Scientist: The surface this binder covers combines a hydrophobic loop with arginine-bearing helices and an arginine-rich tail. It belongs to a biotin-dependent carboxyltransferase from Flexivirga, possibly just one domain of it, and the design is a 69-residue minibinder.

The target sequence is: MTEVEILATGPQCLVEDLGRPGHAGEGVTLSGALDRRSLRQANLLVGNEIDAPGLEMLLGEVTFRADGDVLVAVTGAWCPVSIDDVAAEFGTPVPVPARSVLRVGRAEHGLRSYLAVRGGLAPAGAFAGSWSTDTSSGIGPPPVQAGIRLPVGRQTAGAPLAVAVPPATRPVGDLTLTLTPGPRAGSIDADARRRLVTNVGHIDSASDRIGIRINGFDVDPAPGTGASEALPLGAVQAPPSGELIVFLADHPTTGGYPVIGVVDLPDLDRLAQCAPGQPVRFTLRGALSRSPATPPPAPRETSRRPRPARHT

The starting binder is: MKNMTKEQLLDKIDEIIEYYKDEDGNYPSDYGNYEEVKELFKKAFKKLLKKAKKYNSEEFIERVLMLFL

Computed backbone of the complex, before any changes:
Amino acid sequence: MTEVEILATGPQCLVEDLGRPGHAGEGVTLSGALDRRSLRQANLLVGNEIDAPGLEMLLGEVTFRADGDVLVAVTGAWCPVSIDDVAAEFGTPVPVPARSVLRVGRAEHGLRSYLAVRGGLAPAGAFAGSWSTDTSSGIGPPPVQAGIRLPVGRQTAGAPLAVAVPPATRPVGDLTLTLTPGPRAGSIDADARRRLVTNVGHIDSASDRIGIRINGFDVDPAPGTGASEALPLGAVQAPPSGELIVFLADHPTTGGYPVIGVVDLPDLDRLAQCAPGQPVRFTLRGALSRSPATPPPAPRETSRRPRPARHT
Amino acid sequence: MKNMTKEQLLDKIDEIIEYYKDEDGNYPSDYGNYEEVKELFKKAFKKLLKKAKKYNSEEFIERVLMLFL
Repeated sequence: MTEVEILATGPQCLVEDLGRPGHAGEGVTLSGALDRRSLRQANLLVGNEIDAPGLEMLLGEVTFRADGDVLVAVTGAWCPVSIDDVAAEFGTPVPVPARSVLRVGRAEHGLRSYLAVRGGLAPAGAFAGSWSTDTSSGIGPPPVQAGIRLPVGRQTAGAPLAVAVPPATRPVGDLTLTLTPGPRAGSIDADARRRLVTNVGHIDSASDRIGIRINGFDVDPAPGTGASEALPLGAVQAPPSGELIVFLADHPTTGGYPVIGVVDLPDLDRLAQCAPGQPVRFTLRGALSRSPATPPPAPRETSRRPRPARHT
Repeated sequence: MKNMTKEQLLDKIDEIIEYYKDEDGNYPSDYGNYEEVKELFKKAFKKLLKKAKKYNSEEFIERVLMLFL
């Protein structure tokens, strides 16, 4: 059984796959990679199942030694990559010979980088079919630290793809998030609705894997009912503090404030690469953006997931 | 499961790309608009076929396309 020995990490290194959907009723949080697209890219490059566990590296940075030959790919925020101090390519499959040392350097022009190993990583601590580390609930393996060994699994789906993908980057200028209004979106007043779509907000420094906090919109929605409400990934709340919260992978399963809408999943991938201070705008899909005299068009289908196909 | 003709391959590529468009005709891709993503895909796909002489299944086409979505 091949293992990788972690020699060093950056500020936060987590084993992540695509999380634990369908368990919120049991109080189990979703978790998973914040930039799901970048993890999928890394897995595809090395020929893994798209949901194979890899590493999410805040600000990049991991150093490991493999005890056998492995194939890796690094995606997400650009990082220099080297093997025994010899430069290697970002965003493409890279062979790592047995006993050599892979170094992923500090991330540039983004926030989170992803590493896939062909076969996926399979440490102890899987729960509900997922190896994802949930930093809020503590479910899953502990955060990756120097000195641990991570087993390589067998989650391959096909041949590696010997091409390069571009890195993810922080947006230049405003990041526009597409918001689908929730059932309670009509409870915010007309001026708040106008500010939501005309103002430019900014990401606050208190943002993390639980949620992105955004100031500058001054939305005061109607008070909650006093009962907890289910929170989907990408849910947006407007608590009395005046900051909006966009919930990410480690969000709680329920919350006490009304959900005003839900951000499109591809926009959450972009948010995962944004640092505090990033300007953010919203655009509305549906009823909040038009007169209710005519029903809005049918909701748009998001296109970030694979086409439905017969599984064998 | 057989290798497609060039015309069949291009038609299949366009069919798969069309499936992933949103209702406004846009692509939710960080790599650009519809034509830019299509060009990245074609470039990557051509390189893979030339280098590895790999099989041209619909599943393989989708895996390569998904790199850019």

How do they meet?

Colleague: Every structure and outcome here is a computational prediction, not a measurement. The binder's second and third helices lie against target Leu44, Leu45 and the loop around Leu161. A binder loop reaches target Arg37 and Arg270, while the first and third helices meet the tail near Arg307. Each trial is compared with the best design so far, the parent sequence.

Scientist: The first trial combines Y19K in the first helix with E58D and E62K in the third. What happens?

Colleague: Binder Tyr19 rests against target Arg307, and both glutamates form salt bridges with it. The variant is predicted to bind about as well as the parent sequence, which stays. None of the new residues holds a steady contact, and binder Tyr20 lets go of target Ser303 and Arg307. This suggests that these tail contacts contribute little.

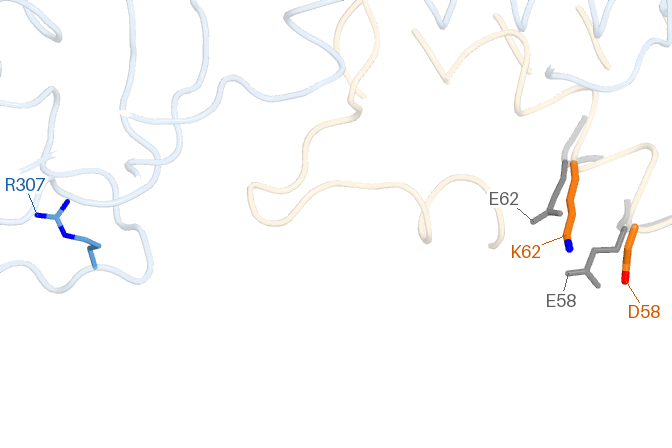
E62K and E58D near target Arg307, with old side chains gray, new ones orange and target residues blue. In every panel, a dashed line is a polar contact in that particular model; the text goes by what most predictions agree on, which may be fewer bonds.

Scientist: What about S29D, in the binder loop?

Colleague: Ser29 only grazes target Arg270 and Arg304. The mutation is expected to hurt and is dropped. The variant has no reliable placement, so contacts cannot explain why an acid fares poorly so near two arginines.

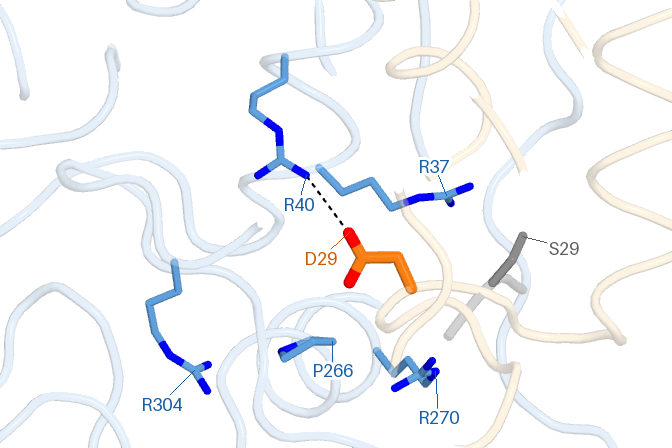
S29D with target Arg37, Arg40, Pro266, Arg270 and Arg304.

Scientist: And P28D, K53D and L69I together?

Colleague: All sit in binder loops. Pro28 lies against target Pro266 and Ser303, both Pro28 and Leu69 make backbone hydrogen bonds to target Arg304, and Lys53 has no lasting contact. This combination is favored by the calculation and becomes the parent sequence.

The binder shifts. Asp28 still touches target Pro266 and forms salt bridges with Arg37 and Arg270, while the backbones of Asp28 and Ile69 bond to that same Arg37. Asp53 makes no steady contact. Binder Tyr55 gains a hydrogen bond to the target's Pro160 backbone, and binder Tyr20 loses some tail contacts. The new charge pairing plausibly explains the gain, though this trial isolates no single mutation.

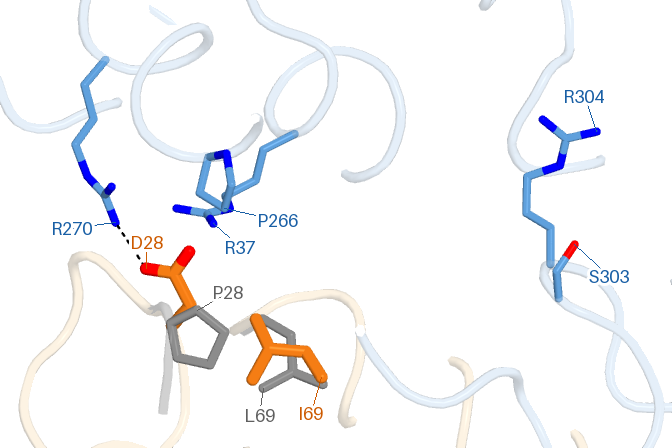
P28D and L69I with target Arg37, Pro266, Arg270, Ser303 and Arg304.

Scientist: How does K51R fare alongside E58D and E59I?

Colleague: Lys51, in the binder's second helix, brushes target Ala162. In the third, Glu58 now has no steady partner, and Glu59 pairs with target Arg307. The variant is expected to be a much weaker binder, so the parent sequence stands. No dependable arrangement emerges, and the loss cannot be assigned to one mutation.

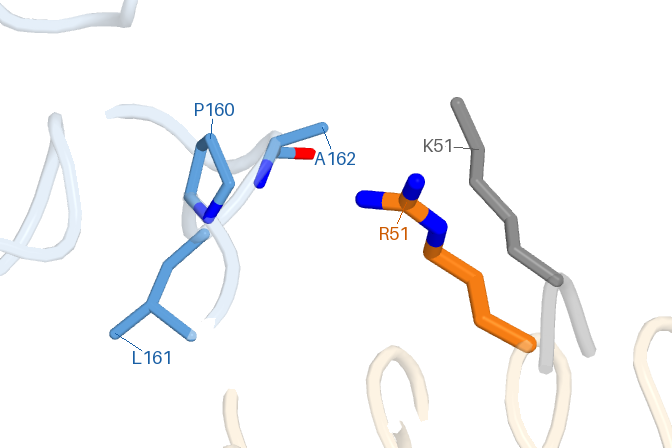
K51R laid onto the parent sequence's pose, beside target Pro160, Leu161 and Ala162.

Scientist: What does E59L do alone?

Colleague: It replaces the glutamate that forms that salt bridge with target Arg307. The result outperforms the parent sequence in silico and takes its place. Leu59 makes only glancing contact with target Ala157, which hardly explains the gain. Leucine may suit the helix here, and the tail salt bridge appears dispensable.

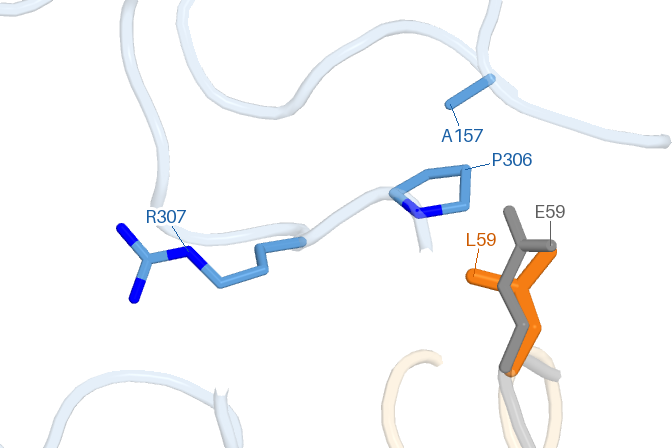
E59L with target Ala157, Pro306 and Arg307.

Scientist: And the same substitution a turn along the helix, E62L?

Colleague: Binder Glu62 has no stable target contact in this parent sequence. The calculation strongly disfavors the mutation, and it is discarded. The variant cannot be placed with confidence, and the contacts offer no explanation.

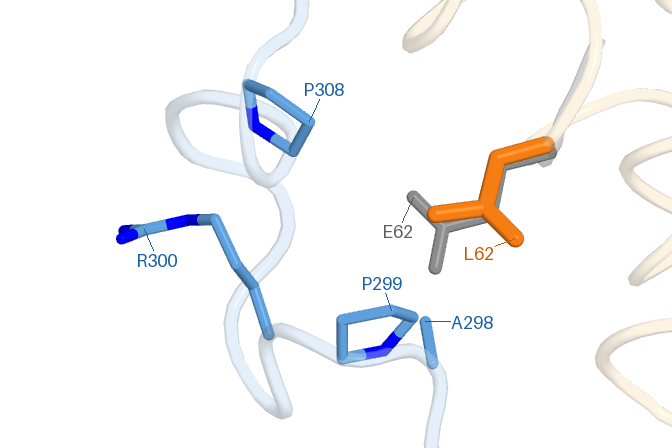
E62L with target Ala298, Pro299, Arg300 and Pro308.

Scientist: Back in the binder loop, what about D28N?

Colleague: Asp28 forms salt bridges with target Arg37 and Arg270, bonds to Arg37 through its backbone and touches Pro266. With asparagine, the design is predicted to bind far worse, so aspartate stays. Asn28 keeps only the Pro266 contact, and binder Tyr55 and Phe60 lose contact with target Leu161 and Gly158, respectively. Asparagine is similar in size but neutral, which points to negative charge as the useful feature between these arginines.

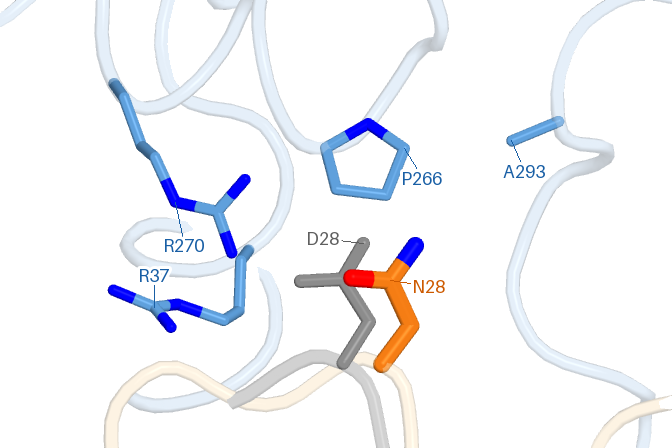
D28N with target Arg37, Pro266 and Arg270.

Scientist: What happens with L48F, in the second helix?

Colleague: Binder Leu48 nestles against target Leu161, Ala162 and Val163. This mutation is expected to hurt considerably and is not kept. Phe48 still reaches target Leu161 and Val163, but the binder moves. Its Tyr20 picks up target Pro308, while its Lys54 and Tyr55 leave Ala159 and the hydrogen bond to Pro160 disappears. The larger ring probably disturbs a close fit along the target loop.

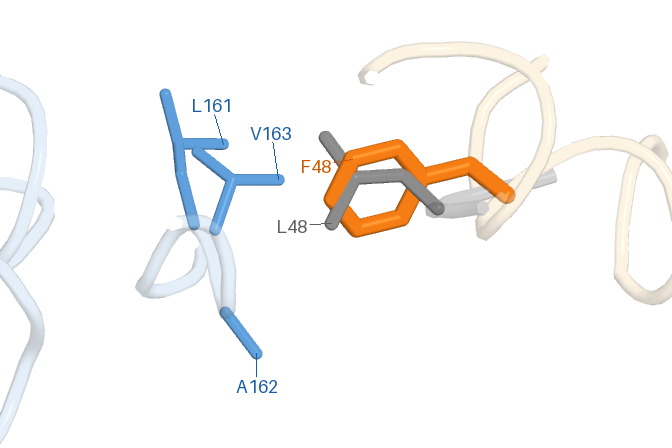
L48F with target Leu161, Ala162 and Val163.

Scientist: How about D30E, E62Q and R63F together?

Colleague: In the binder loop, Asp30 pairs with target Arg37 and Arg270. In the third helix, Glu62 has no steady partner, while Arg63 lies on target Leu44 and hydrogen-bonds to the Asn48 backbone. The trio underperforms badly in silico and is set aside. There is no trustworthy pose to inspect. A longer acid might misalign the salt bridges, and a phenyl ring cannot donate arginine's hydrogen bond, but the effects are not separable.

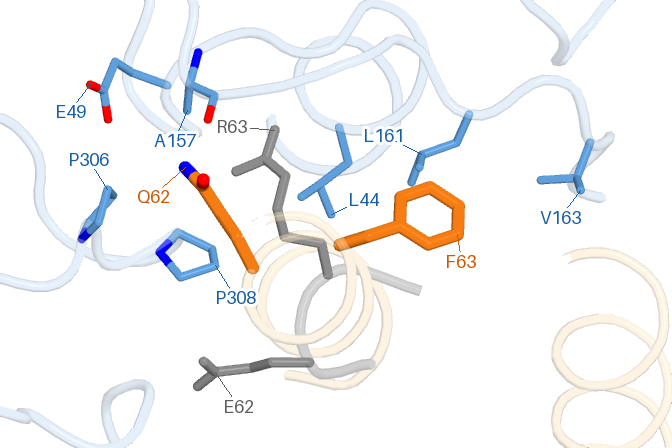
R63F and E62Q laid onto the parent sequence's pose, with target residues including Leu44, Leu161 and Pro306.

Scientist: What comes of E15Q, Y31M and E62M?

Colleague: Neither Glu15, in the binder's first helix, nor Glu62 holds a steady contact. Tyr31, in its loop, hydrogen-bonds to target Gln41 and the Pro166 backbone, and also rests on that proline. Much weaker binding is predicted, leaving the parent sequence unchanged. The variant's position is uncertain. Losing tyrosine's ring and hydroxyl is one plausible cause, but replacing Glu62 could also matter, as E62L suggests.

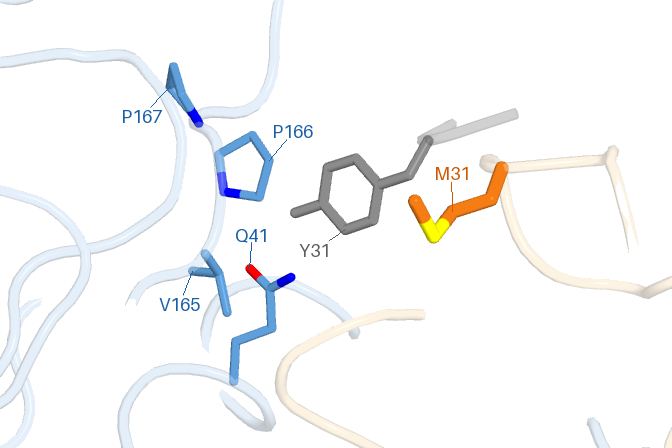
Y31M laid onto the parent sequence's pose, with target Gln41, Val165, Pro166 and Pro167.

Scientist: And D28I?

Colleague: This replaces the binder aspartate that pairs with target Arg37 and Arg270 beside Pro266. It is heavily disfavored by the calculation, so Asp28 remains. Ile28 retains only the proline contact, and the binder shifts. Its Asp30 gains packing against target Arg270, but its Lys54, Tyr55 and Phe60 lose contacts along the hydrophobic loop. Polar and greasy neutral replacements both lose the salt bridges, strengthening the inference that charge matters here.

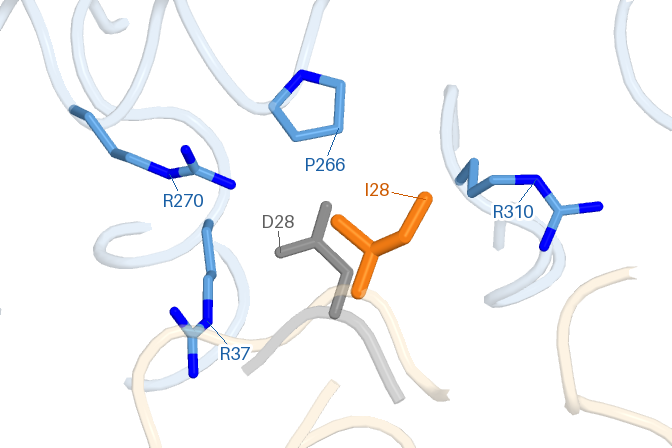
D28I with target Arg37, Pro266, Arg270 and Arg310.

Scientist: What does F60L do in the third helix?

Colleague: Binder Phe60 spreads over target Gly158, Ala159 and Leu161. The leucine variant is expected to be a far weaker binder and is rejected. It settles into no convincing pose. A broad, flat ring probably covers the small glycine and alanine in a way that branched leucine cannot.

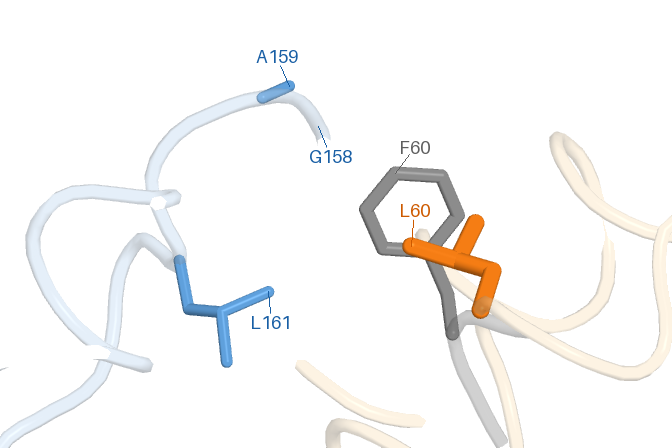
F60L with target Gly158, Ala159 and Leu161.

Scientist: What if L48F is paired with R63F?

Colleague: Binder Leu48 contacts target Leu161 through Val163, and binder Arg63 engages target Leu44 and Asn48. The pair is predicted to bind much worse, and neither mutation is carried forward. No reliable complex results. Since L48F alone already has a large predicted cost, this says little about R63F itself.

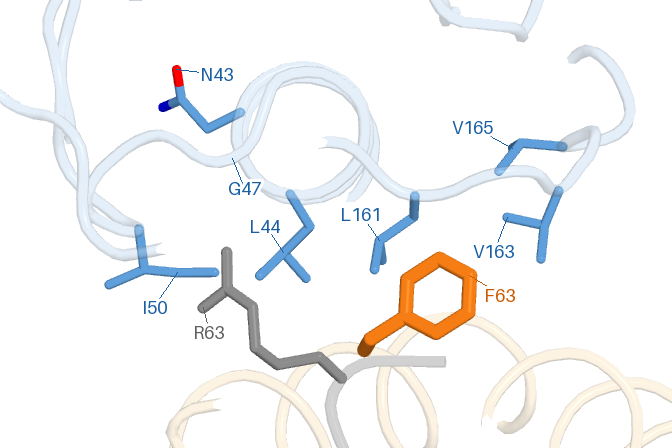
R63F with target residues including Asn43, Leu44, Gly47 and Leu161.

Scientist: And V64T with F68Y, both in the third helix?

Colleague: Binder Val64 sits against target Leu161, and binder Phe68 only skims Ala164 and Val165. Together the mutations are expected to help, and both enter the parent sequence. Tyr68 hydrogen-bonds to the target's Ala164 backbone and rests on Val165. Thr64 makes only light contact with target Leu161, and binder Asp28 loses its salt bridge to Arg37 while keeping the one to Arg270. The tyrosine hydroxyl may anchor the ring to exposed backbone, though neither mutation is tried alone.

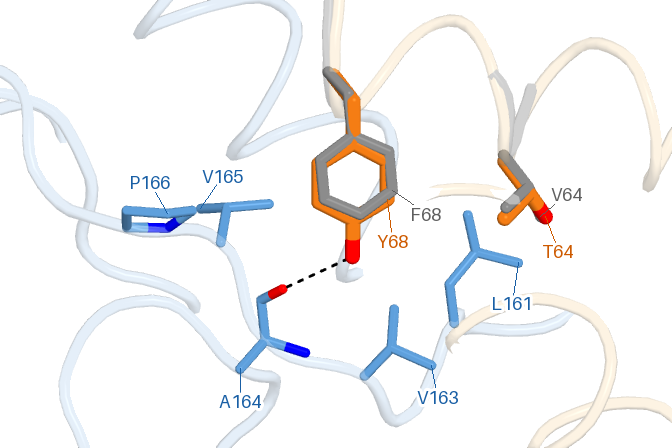
F68Y and V64T with target Leu161, Val163, Ala164, Val165 and Pro166.

Scientist: Which design is best overall?

Colleague: That one, carrying P28D, K53D, E59L, V64T, F68Y and L69I. It is predicted to bind far better than the starting design, and its modelled interface is confident.

Its sequence is: MKNMTKEQLLDKIDEIIEYYKDEDGNYDSDYGNYEEVKELFKKAFKKLLKKADKYNSELFIERTLMLYI

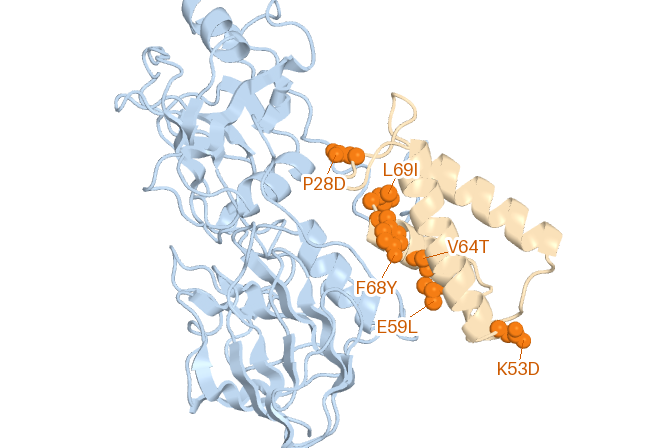
The whole final complex, with the target pale blue, the binder pale orange and side chains that differ from the start as orange spheres.

Scientist: So what does this target want from a binder?

Colleague: The predictions favor an acidic loop facing target Arg37 and Arg270, with aspartates at binder positions 28 and 30. The evidence is clearest at 28. Beside them, binder Tyr31 supplies hydrogen bonds to target Gln41 and Pro166.

Along the target's hydrophobic loop, they favor side chains of matched size: leucine at binder position 48 and phenylalanine at 60. Binder Tyr55 and Tyr68 add hydrogen bonds to that loop's backbone, with Tyr68 favored in the company of Thr64. Binder Arg63 and Leu67 cover target Leu44, though no trial isolates their contributions.

The predictions argue against neutralizing Asp28, adding an aspartate at 29, or exchanging leucine and phenylalanine at either 48 or 60. They also advise caution at binder position 62, where leucine is strongly disfavored although lysine is tolerated in an early combination. Salt bridges to target Arg307 appear in the final model but seem less important, so the predictions put the helical arginines and the hydrophobic loop first.